# Shaping a nanobody against S-adenosylmethionine decarboxylase

The target is an S-adenosylmethionine decarboxylase from a viral metagenome, possibly a single domain of the protein.

Target sequence: MSVGKHIILDLYDVNNEILQSINTSTLYIFNDFIDHILKTANIHLLSKNIHFFDFNHENKKIDGAFTALYLLSESHLSIHTWPEKRYIAIDIFTCGNCNVEYIAQRFIDYFEPKNKKLTLLERGKYPK

Starting nanobody: EVQLVESGGGLVQAGGSLRLSCVASGITLSNYPNAWYRQPPGNERDWVATIIDDDTFYADSVKGRFTVSRDNAKNTLYLQMNSLEPEDTATYYCWDGNYNIWGQGTLVTVSS

Here is the predicted structure of the unmutated complex.
């Protein structure tokens, strides 16, 4: 029996109008989105930590560059963004009967990527 | 009203095959994740297979034996189960990821 499911989600060519709208002054809008999708999926959020980067690796000021970790009662959700690459990396790991697929689809809908890569893995199954 | 209705379960000998169907009404299955789960007698519900767009993903215990597919014209999700083993005995449930809803289940019994 598996303990959980893990989605590794890569979003390419995201809508940068949406991504770069996420900054310290507008974070509450993104937080409302996260709270809503977790509640709808019956996933309990315990805590979160979000860090914004003011500058990219070329020392240019940039909006929408952040890393976030959401501690869930049964594991985690993580988000890391590269607005200069129009790329978002998302990890969703939770219990095996939890709706990780719903959460992944909500991020796809939200960021409007032109392409994506999704991997779905079982976790906690004893190896043969 | 949104409903998922599974069918195609039954009694089958080990090594045999079954095809399960899940007909959706009130929603369109395309463009959303859909999955099959199963609940063995006296056990927790386990993930079996997921389809997202055209990509399919499988639990390790069923890889190579089970195939999930979707017919958008019929609004139907399928699970083709081959080389069935007694350990595949379970109630099989259809799941829709957009509305997070479950069907009522269809029983599959695999005799040795």
């Amino acid at each position: 029996m598996s303990v959980g499911k893990h989605i590794i989600l890569d979003l390419y060519d995201v809508n940068n109008e949406i991504l770069q709208s996420i900054n310290t002054s507008t974070l509450y809008i993104f937080n409302d989105f996260i709270d809503h999708i977790l509640k709808t999926a019956n996933i309990h959020l315990l805590s979160k930590n979000i860090h914004f980067f003011d500058f990219n690796h070329e020392n240019k000021k940039i909006d929408g560059a952040f890393t976030a970790l959401y501690l869930l009662s049964e594991s985690h959700l993580s988000i890391h963004t590269w607005p200069e690459k129009r790329y978002i990396a998302i990890d969703i790991f939770t219990c095996g009967n939890c709706n990780v697929e719903y959460i992944a689809q909500r991020f796809i809908d939200y960021f409007e990527p032109k392409n994506k890569k999704l991997t779905l893995l079982e976790r906690g199954k004893y190896p043969k | 009203e949104v409903q998922l209705v599974e069918s195609g379960g039954g009694l089958v000998q080990a090594g045999g095959s079954l095809r399960l169907s899940c007909v959706a009404s009130g929603i369109t299955l395309s463009n959303y994740p859909n999955a099959w789960y199963r609940q063995p007698p006296g056990n927790e519900r386990d993930w079996v297979a997921t389809i997202i767009d055209d990509d399919t993903f499988y639990a390790d215990s069923v890889k190579g034996r089970f195939t999930v597919s979707r017919d958008n014209a019929k609004n139907t999700l399928y699970l083709q189960m081959n080389s069935l083993e007694p350990e595949d005995t379970a109630t099989y449930y259809c799941w829709d990821g957009n509305y997070n809803i479950w069907g009522q289940g269809t029983l599959v019994t695999v005799s040795s």

The site centers on a target helix carrying E101, Y102, A104, Q105, R106 and I108, beside strands carrying K5, K116, L118, T119, L120 and E122. It offers a hydrophobic patch bordered by charged and polar groups. Numbering is sequential along each chain and follows no antibody scheme.

All structures and binding outcomes here are computational estimates, and none has been measured. Each variant is made from the best design so far and compared with it, and its changes are carried forward only where stated.

## CDR2 and its neighboring loops

What happens when the binder takes A59M and G97P together?

The pair is computed to be strongly unfavorable. Binder A59 in CDR2 only grazes target E122, and G97 in CDR3 lightly brushes target N99 and Y102. After the changes, the nanobody cannot be placed reliably. Proline may distort CDR3, or methionine may be too bulky, but this variant cannot separate the two effects.

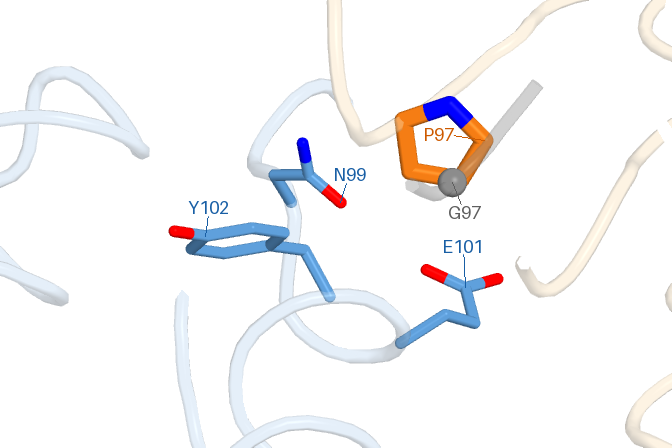
Binder change G97P is shown near target N99, E101 and Y102, with the old side chain gray, the new one orange and target residues blue. Dashes in these pictures mark polar contacts in a single prediction; the discussion ignores those that don't recur across predictions.

How does the CDR2 change I52D fare?

The calculation strongly disfavors it. Isoleucine rests against target L118, while the aspartate variant has no dependable binding pose. The likely cost is trading a hydrophobic contact for a charge that would rather stay in water.

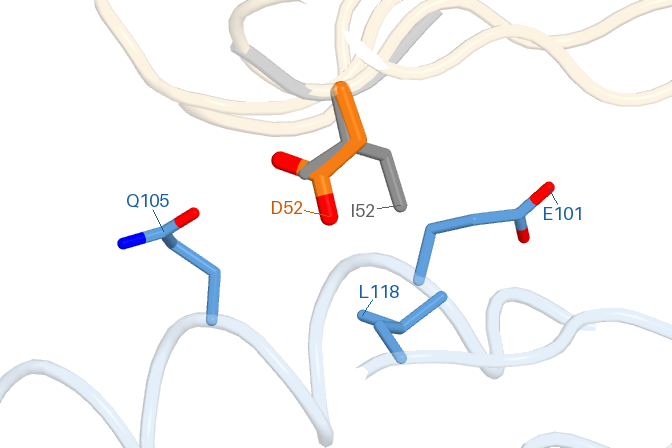
I52D is laid onto the earlier design's pose, with target E101, Q105 and L118.

What follows from combining S30E in CDR1 with F57W in CDR2?

This variant is favored by the calculation, and both changes are carried forward. Binder position 30 makes no lasting target contact before or after. F57 lies across target L118, T119 and L120, and W57 keeps the contacts with the leucines. Elsewhere, binder W95 and N100 gain packing against target Y102, and binder N98 adds a backbone hydrogen bond to target R106. A broader ring plausibly suits the leucine patch, though neither change is tested alone.

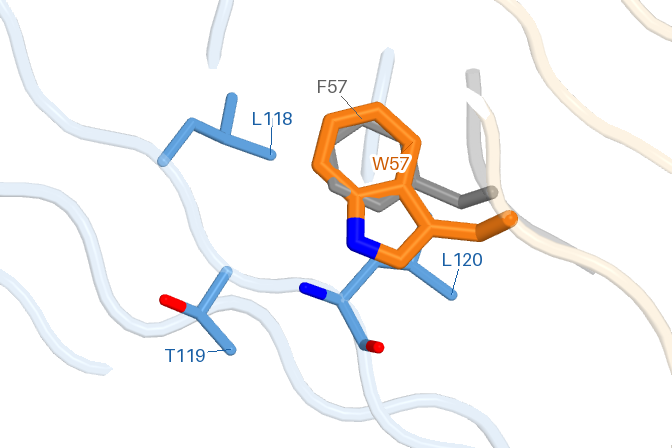
F57W is shown with target L118, T119 and L120.

## CDR3, CDR1 and the target helix

What does N98M do in CDR3?

It is computed to be unfavorable. Asparagine hydrogen-bonds to target R106, including through the backbone, whereas methionine leans on target Y102 instead. Binder I52 shifts from target L118 to E101, binder Y32 loses target Q105, and binder W95 loses target Y102. The new nonpolar contact apparently does not repay the lost hydrogen bonds and disturbed packing.

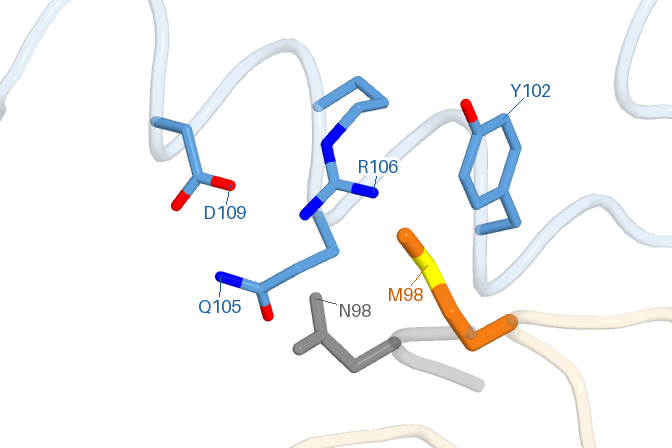
N98M appears beside target Y102, Q105, R106 and D109.

How does the binder respond to A59I with G97H?

The combination is strongly disfavored by the calculation. Binder A59 sits at the fringe of target E122, and G97 at the fringe of target Y102 and R106. With larger residues in both places, no trustworthy pose emerges. A small residue with little contact may still be needed for its size, although either change could be responsible here.

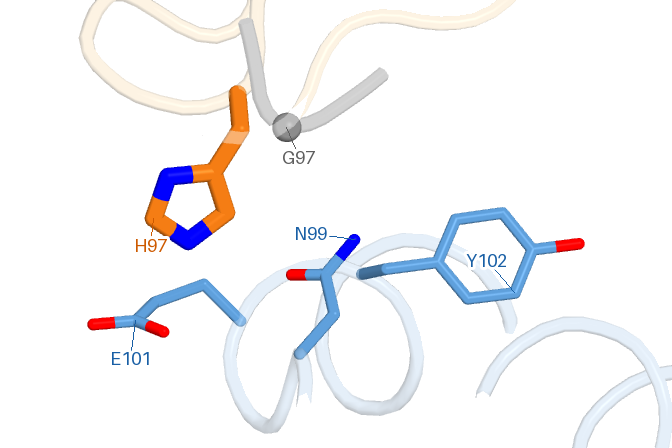
G97H is drawn with target N99, E101 and Y102.

What is the effect of P33L in CDR1?

It is computed to be strongly favorable and joins the best design so far. Proline contacts target E101 and Q105. Leucine keeps those contacts, reaches target A104 and L118, and adds a backbone hydrogen bond to Q105. Its branched side chain seems to fill a hydrophobic space between helix and strand.

The surrounding interface adjusts too. Binder framework residues Y37 and W47 gain hydrogen bonds to target E101, and binder E44 gains one to target N97. Meanwhile binder I52 leaves target L118, and binder N98 and N100 give up hydrogen bonds to target R106 and N99, respectively.

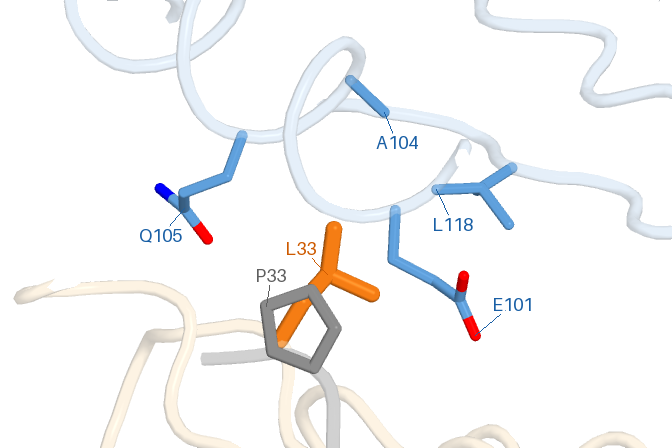
P33L is shown among target E101, A104, Q105 and L118.

Where does N98S leave the design?

The calculation disfavors it by a wide margin. Binder N98 now has only a glancing contact with target R106, while serine makes a backbone hydrogen bond to it. These contacts do not explain the result, a reminder that an added hydrogen bond need not improve predicted binding.

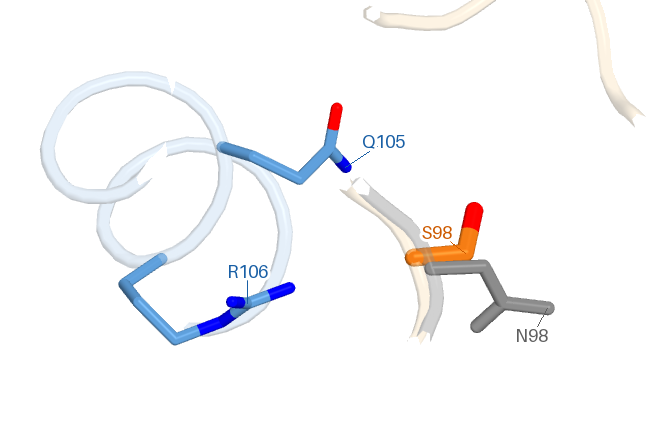
N98S appears with target Q105 and R106.

What happens with L33S?

This change is computed to be strongly unfavorable. Leucine spans target E101, A104, Q105 and L118, but with serine the binder has no reliable placement. A short, polar side chain probably cannot supply the hydrophobic bulk that links helix and strand.

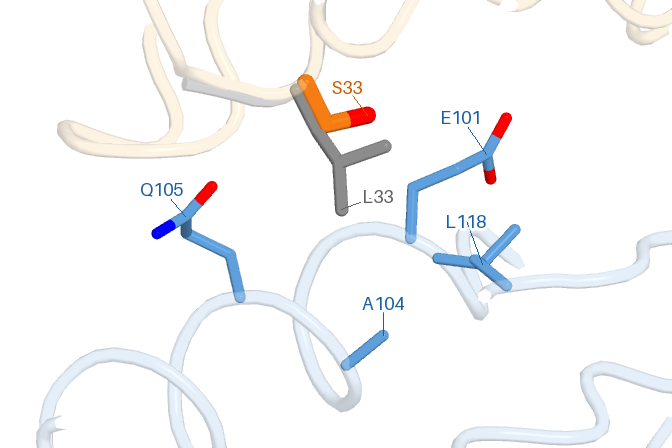
L33S is laid onto the earlier design's pose, with target E101, A104, Q105 and L118.

How do Y32K and I52A fare together?

The pair is disfavored by the calculation. Beforehand, binder Y32 rests on target Q105 and binder I52 on target K116. The variant docks differently, with K32 just reaching target E112 and A52 skimming target R106. Losing an aromatic ring and aliphatic bulk may loosen the original arrangement, but the share of each change is unknown.

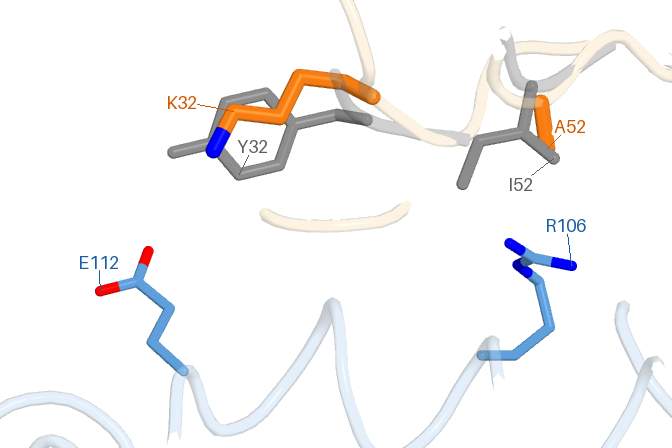
I52A and Y32K are shown with target R106 and E112, with the old binder laid onto the new pose.

## Around target E101

What does W95H do at the base of CDR3?

It is computed to be strongly unfavorable. Tryptophan covers target N99, E101 and Y102, and histidine retains only N99. Binder E44 and W47 lose their hydrogen bonds to target N97 and E101, binder W57 loses a contact with target T119, and binder D46 comes near the like charge of target E122. New hydrogen bonds from binder N98 to target R106 and from binder N100 to the backbone of target T40 do not compensate. The smaller, more polar ring seems unable to replace tryptophan's broad surface.

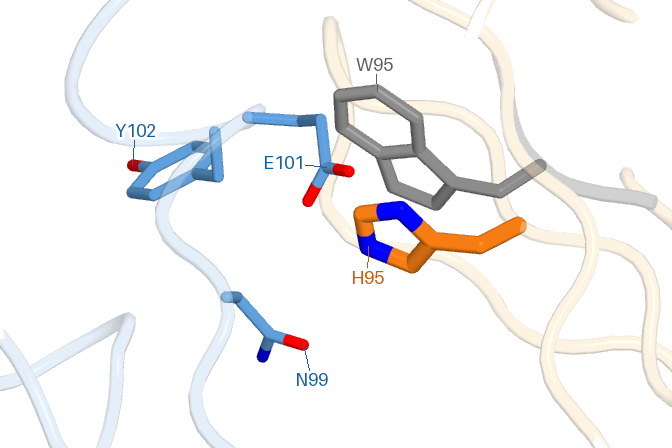
W95H is drawn against target N99, E101 and Y102.

How does G97Y fare on its own?

The calculation strongly disfavors it. In the best design so far, binder G97 makes a backbone hydrogen bond to target R106. The tyrosine variant yields no convincing pose. Glycine may let the loop approach the helix closely, or adopt a backbone shape that other residues resist.

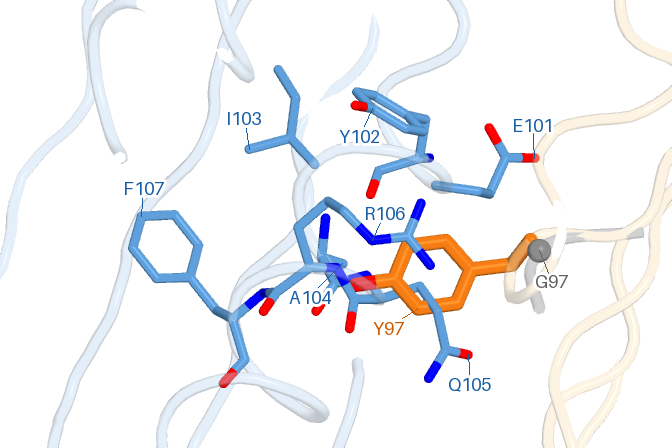
G97Y is laid onto the earlier design's pose, alongside target E101 through F107.

What comes of W95R?

It is computed to be highly unfavorable. Arginine could in principle pair with target E101, yet once the ring covering target N99, E101 and Y102 is gone, the complex cannot be modelled with confidence. Together with the histidine result, this suggests that the position needs a large aromatic face more than a complementary charge.

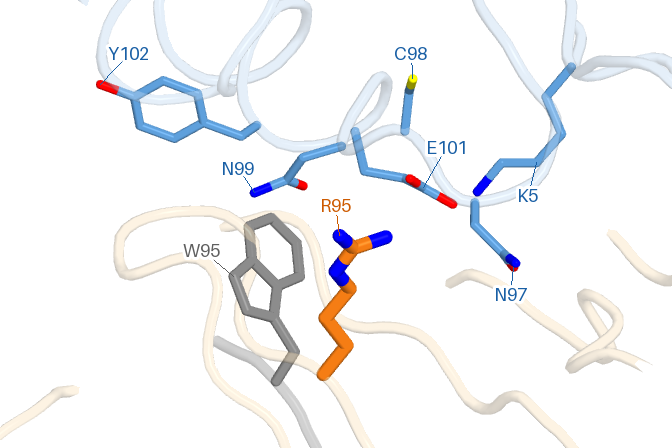
W95R is shown with target K5, N97, C98, N99, E101 and Y102.

What difference does L33V make?

Valine is disfavored by the calculation. It preserves the packing on target E101 and Q105 and the backbone hydrogen bond to Q105, but falls short of target A104 and L118. Since the hydrogen bond survives, leucine's advantage over valine probably lies in its reach. Serine, both short and polar, carries the larger penalty, which fits that reading.

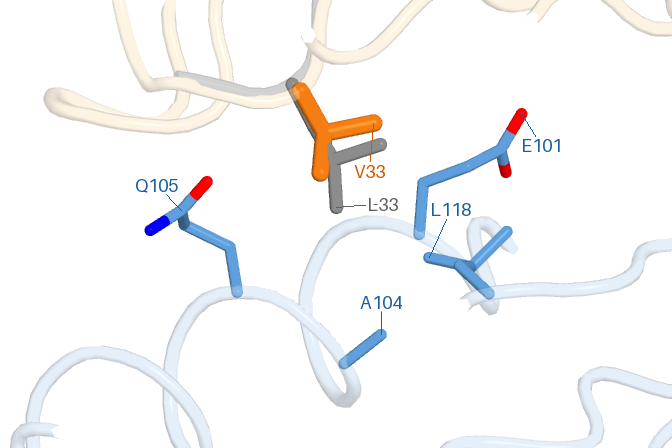
L33V appears among target E101, A104, Q105 and L118.

How does the binder respond to T50Y in CDR2?

The change is computed to be strongly unfavorable. Threonine hydrogen-bonds to target E101 and nestles against both E101 and L120, so its hydroxyl and methyl groups suit this mixed surface. With tyrosine, no reliable pose is found. Tyrosine also has a hydroxyl, but carries it on a ring that is probably too long for the space.

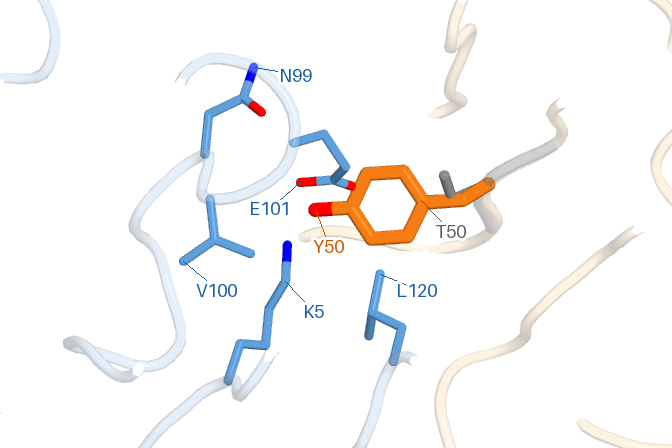
T50Y is laid onto the earlier design's pose, with target K5, N99, V100, E101 and L120.

What is the result of G97Q?

It is heavily disfavored by the calculation. The binder moves to another pose. In place of glycine's backbone hydrogen bond to target R106, glutamine bonds to the backbone of target T40 and contacts target A41 and N42. The shift suggests that the original arrangement does not accommodate this side chain.

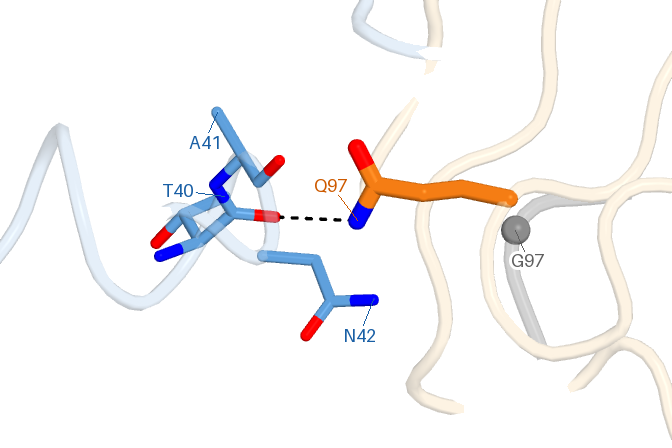
G97Q is shown with target T40, A41 and N42, with the old binder laid onto the new pose.

What happens with T50R?

The calculation strongly disfavors it. Threonine fits between target E101 and L120, whereas the arginine variant has no well-defined placement. Although E101 offers an opposite charge, arginine is long and might also be repelled by nearby target K5. Crowding is the simplest inference that covers both arginine and tyrosine.

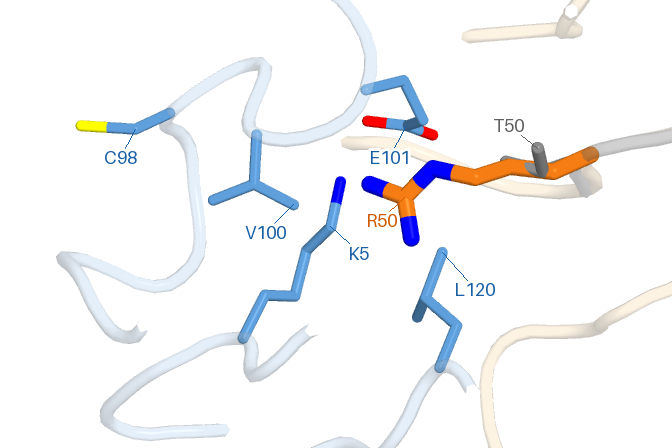
T50R is laid onto the earlier design's pose, with target K5, C98, V100, E101 and L120.

## From target Q105 toward the adjacent strand

How does Y32W fare in CDR1?

It is computed to be strongly unfavorable. Tyrosine lies against target Q105, and the tryptophan variant gives no dependable pose. The larger ring may fit poorly, or the hydroxyl may matter, but the contacts do not settle which. Aromatic residues are not automatically interchangeable.

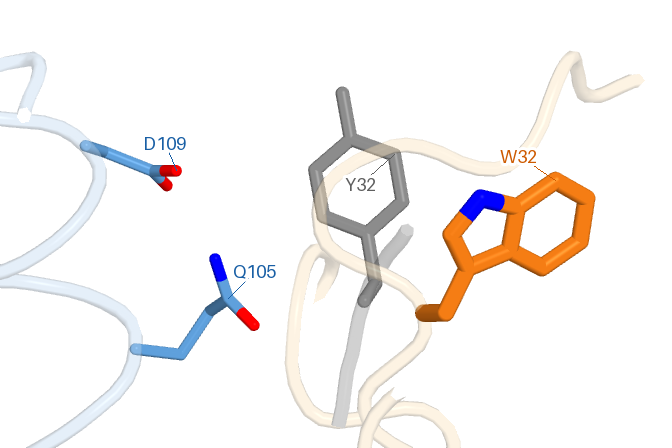
Y32W is laid onto the earlier design's pose, near target Q105 and D109.

What does G97N do?

This variant is strongly disfavored by the calculation. Where glycine makes its backbone hydrogen bond to target R106, asparagine leaves the binder without a credible pose. Asparagine can often stand in for glycine in tight turns, so its result, alongside tyrosine and glutamine, suggests that there is little room for a side chain here.

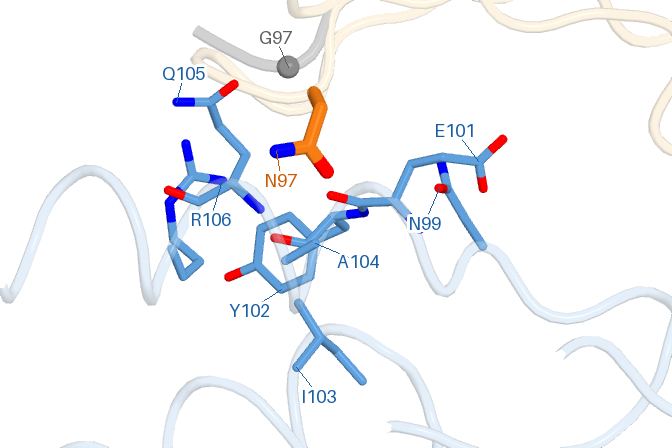
G97N is laid onto the earlier design's pose, with target N99 and E101 through R106.

What is the effect of I52F in CDR2?

The change is computed to be favorable and is kept. Isoleucine at this stage packs only against target K116. Phenylalanine holds that contact and extends to target I108 and L118, apparently bridging helix and strand with its ring. A preference for hydrophobic bulk also fits the aspartate result and, less directly, the paired variant containing alanine.

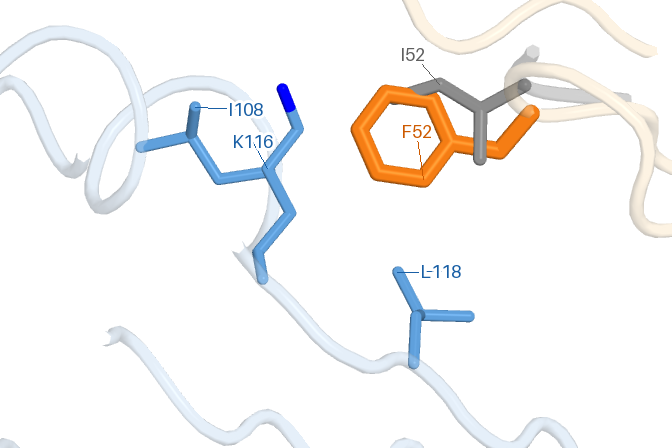
I52F is shown with target I108, K116 and L118.

## The whole interface

The best design overall carries S30E, P33L, I52F and F57W. The calculation strongly favors it over the starting nanobody, and its interface is predicted with confidence.

Final sequence: EVQLVESGGGLVQAGGSLRLSCVASGITLENYLNAWYRQPPGNERDWVATIFDDDTWYADSVKGRFTVSRDNAKNTLYLQMNSLEPEDTATYYCWDGNYNIWGQGTLVTVSS

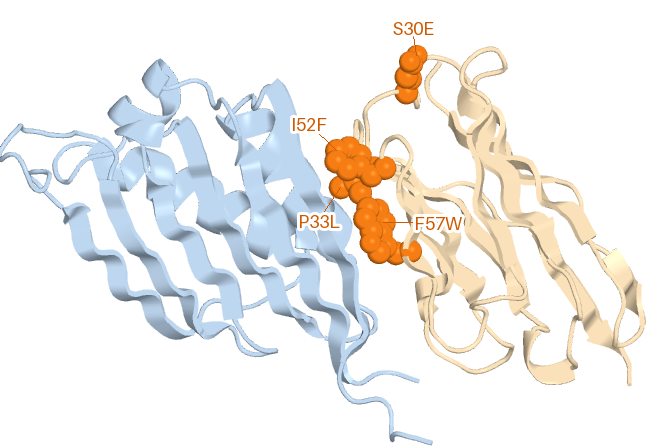
The final complex is shown with the target pale blue, the binder pale orange and the side chains that differ from the start as orange spheres.

The predictions favor a binder that covers the target's hydrophobic patch with well-fitted nonpolar side chains. Leucine at binder position 33 reaches target A104 and L118, and phenylalanine at 52 spans target I108, K116 and L118. Binder W57 lies along target L118 to L120, although its benefit is seen only together with S30E. On the helix side, the predictions favor keeping binder W95 over target N99, E101 and Y102, and binder Y32 against target Q105.

Polar contacts complete the modelled interface. Target E101 takes hydrogen bonds from the binder's compact T50 and from framework Y37 and W47, which are not varied here. Target R106 forms backbone hydrogen bonds with binder G97 and N98, where glycine and asparagine are preferred over every replacement tried.

The predictions argue against shortening binder residue 33, placing a negative charge at 52, enlarging 32 or 50, giving up the broad ring at 95, or adding a side chain at 97. They also disfavor arginine at 50 or 95 despite the nearby target E101, which suggests that at this site shape matters more than simple charge pairing.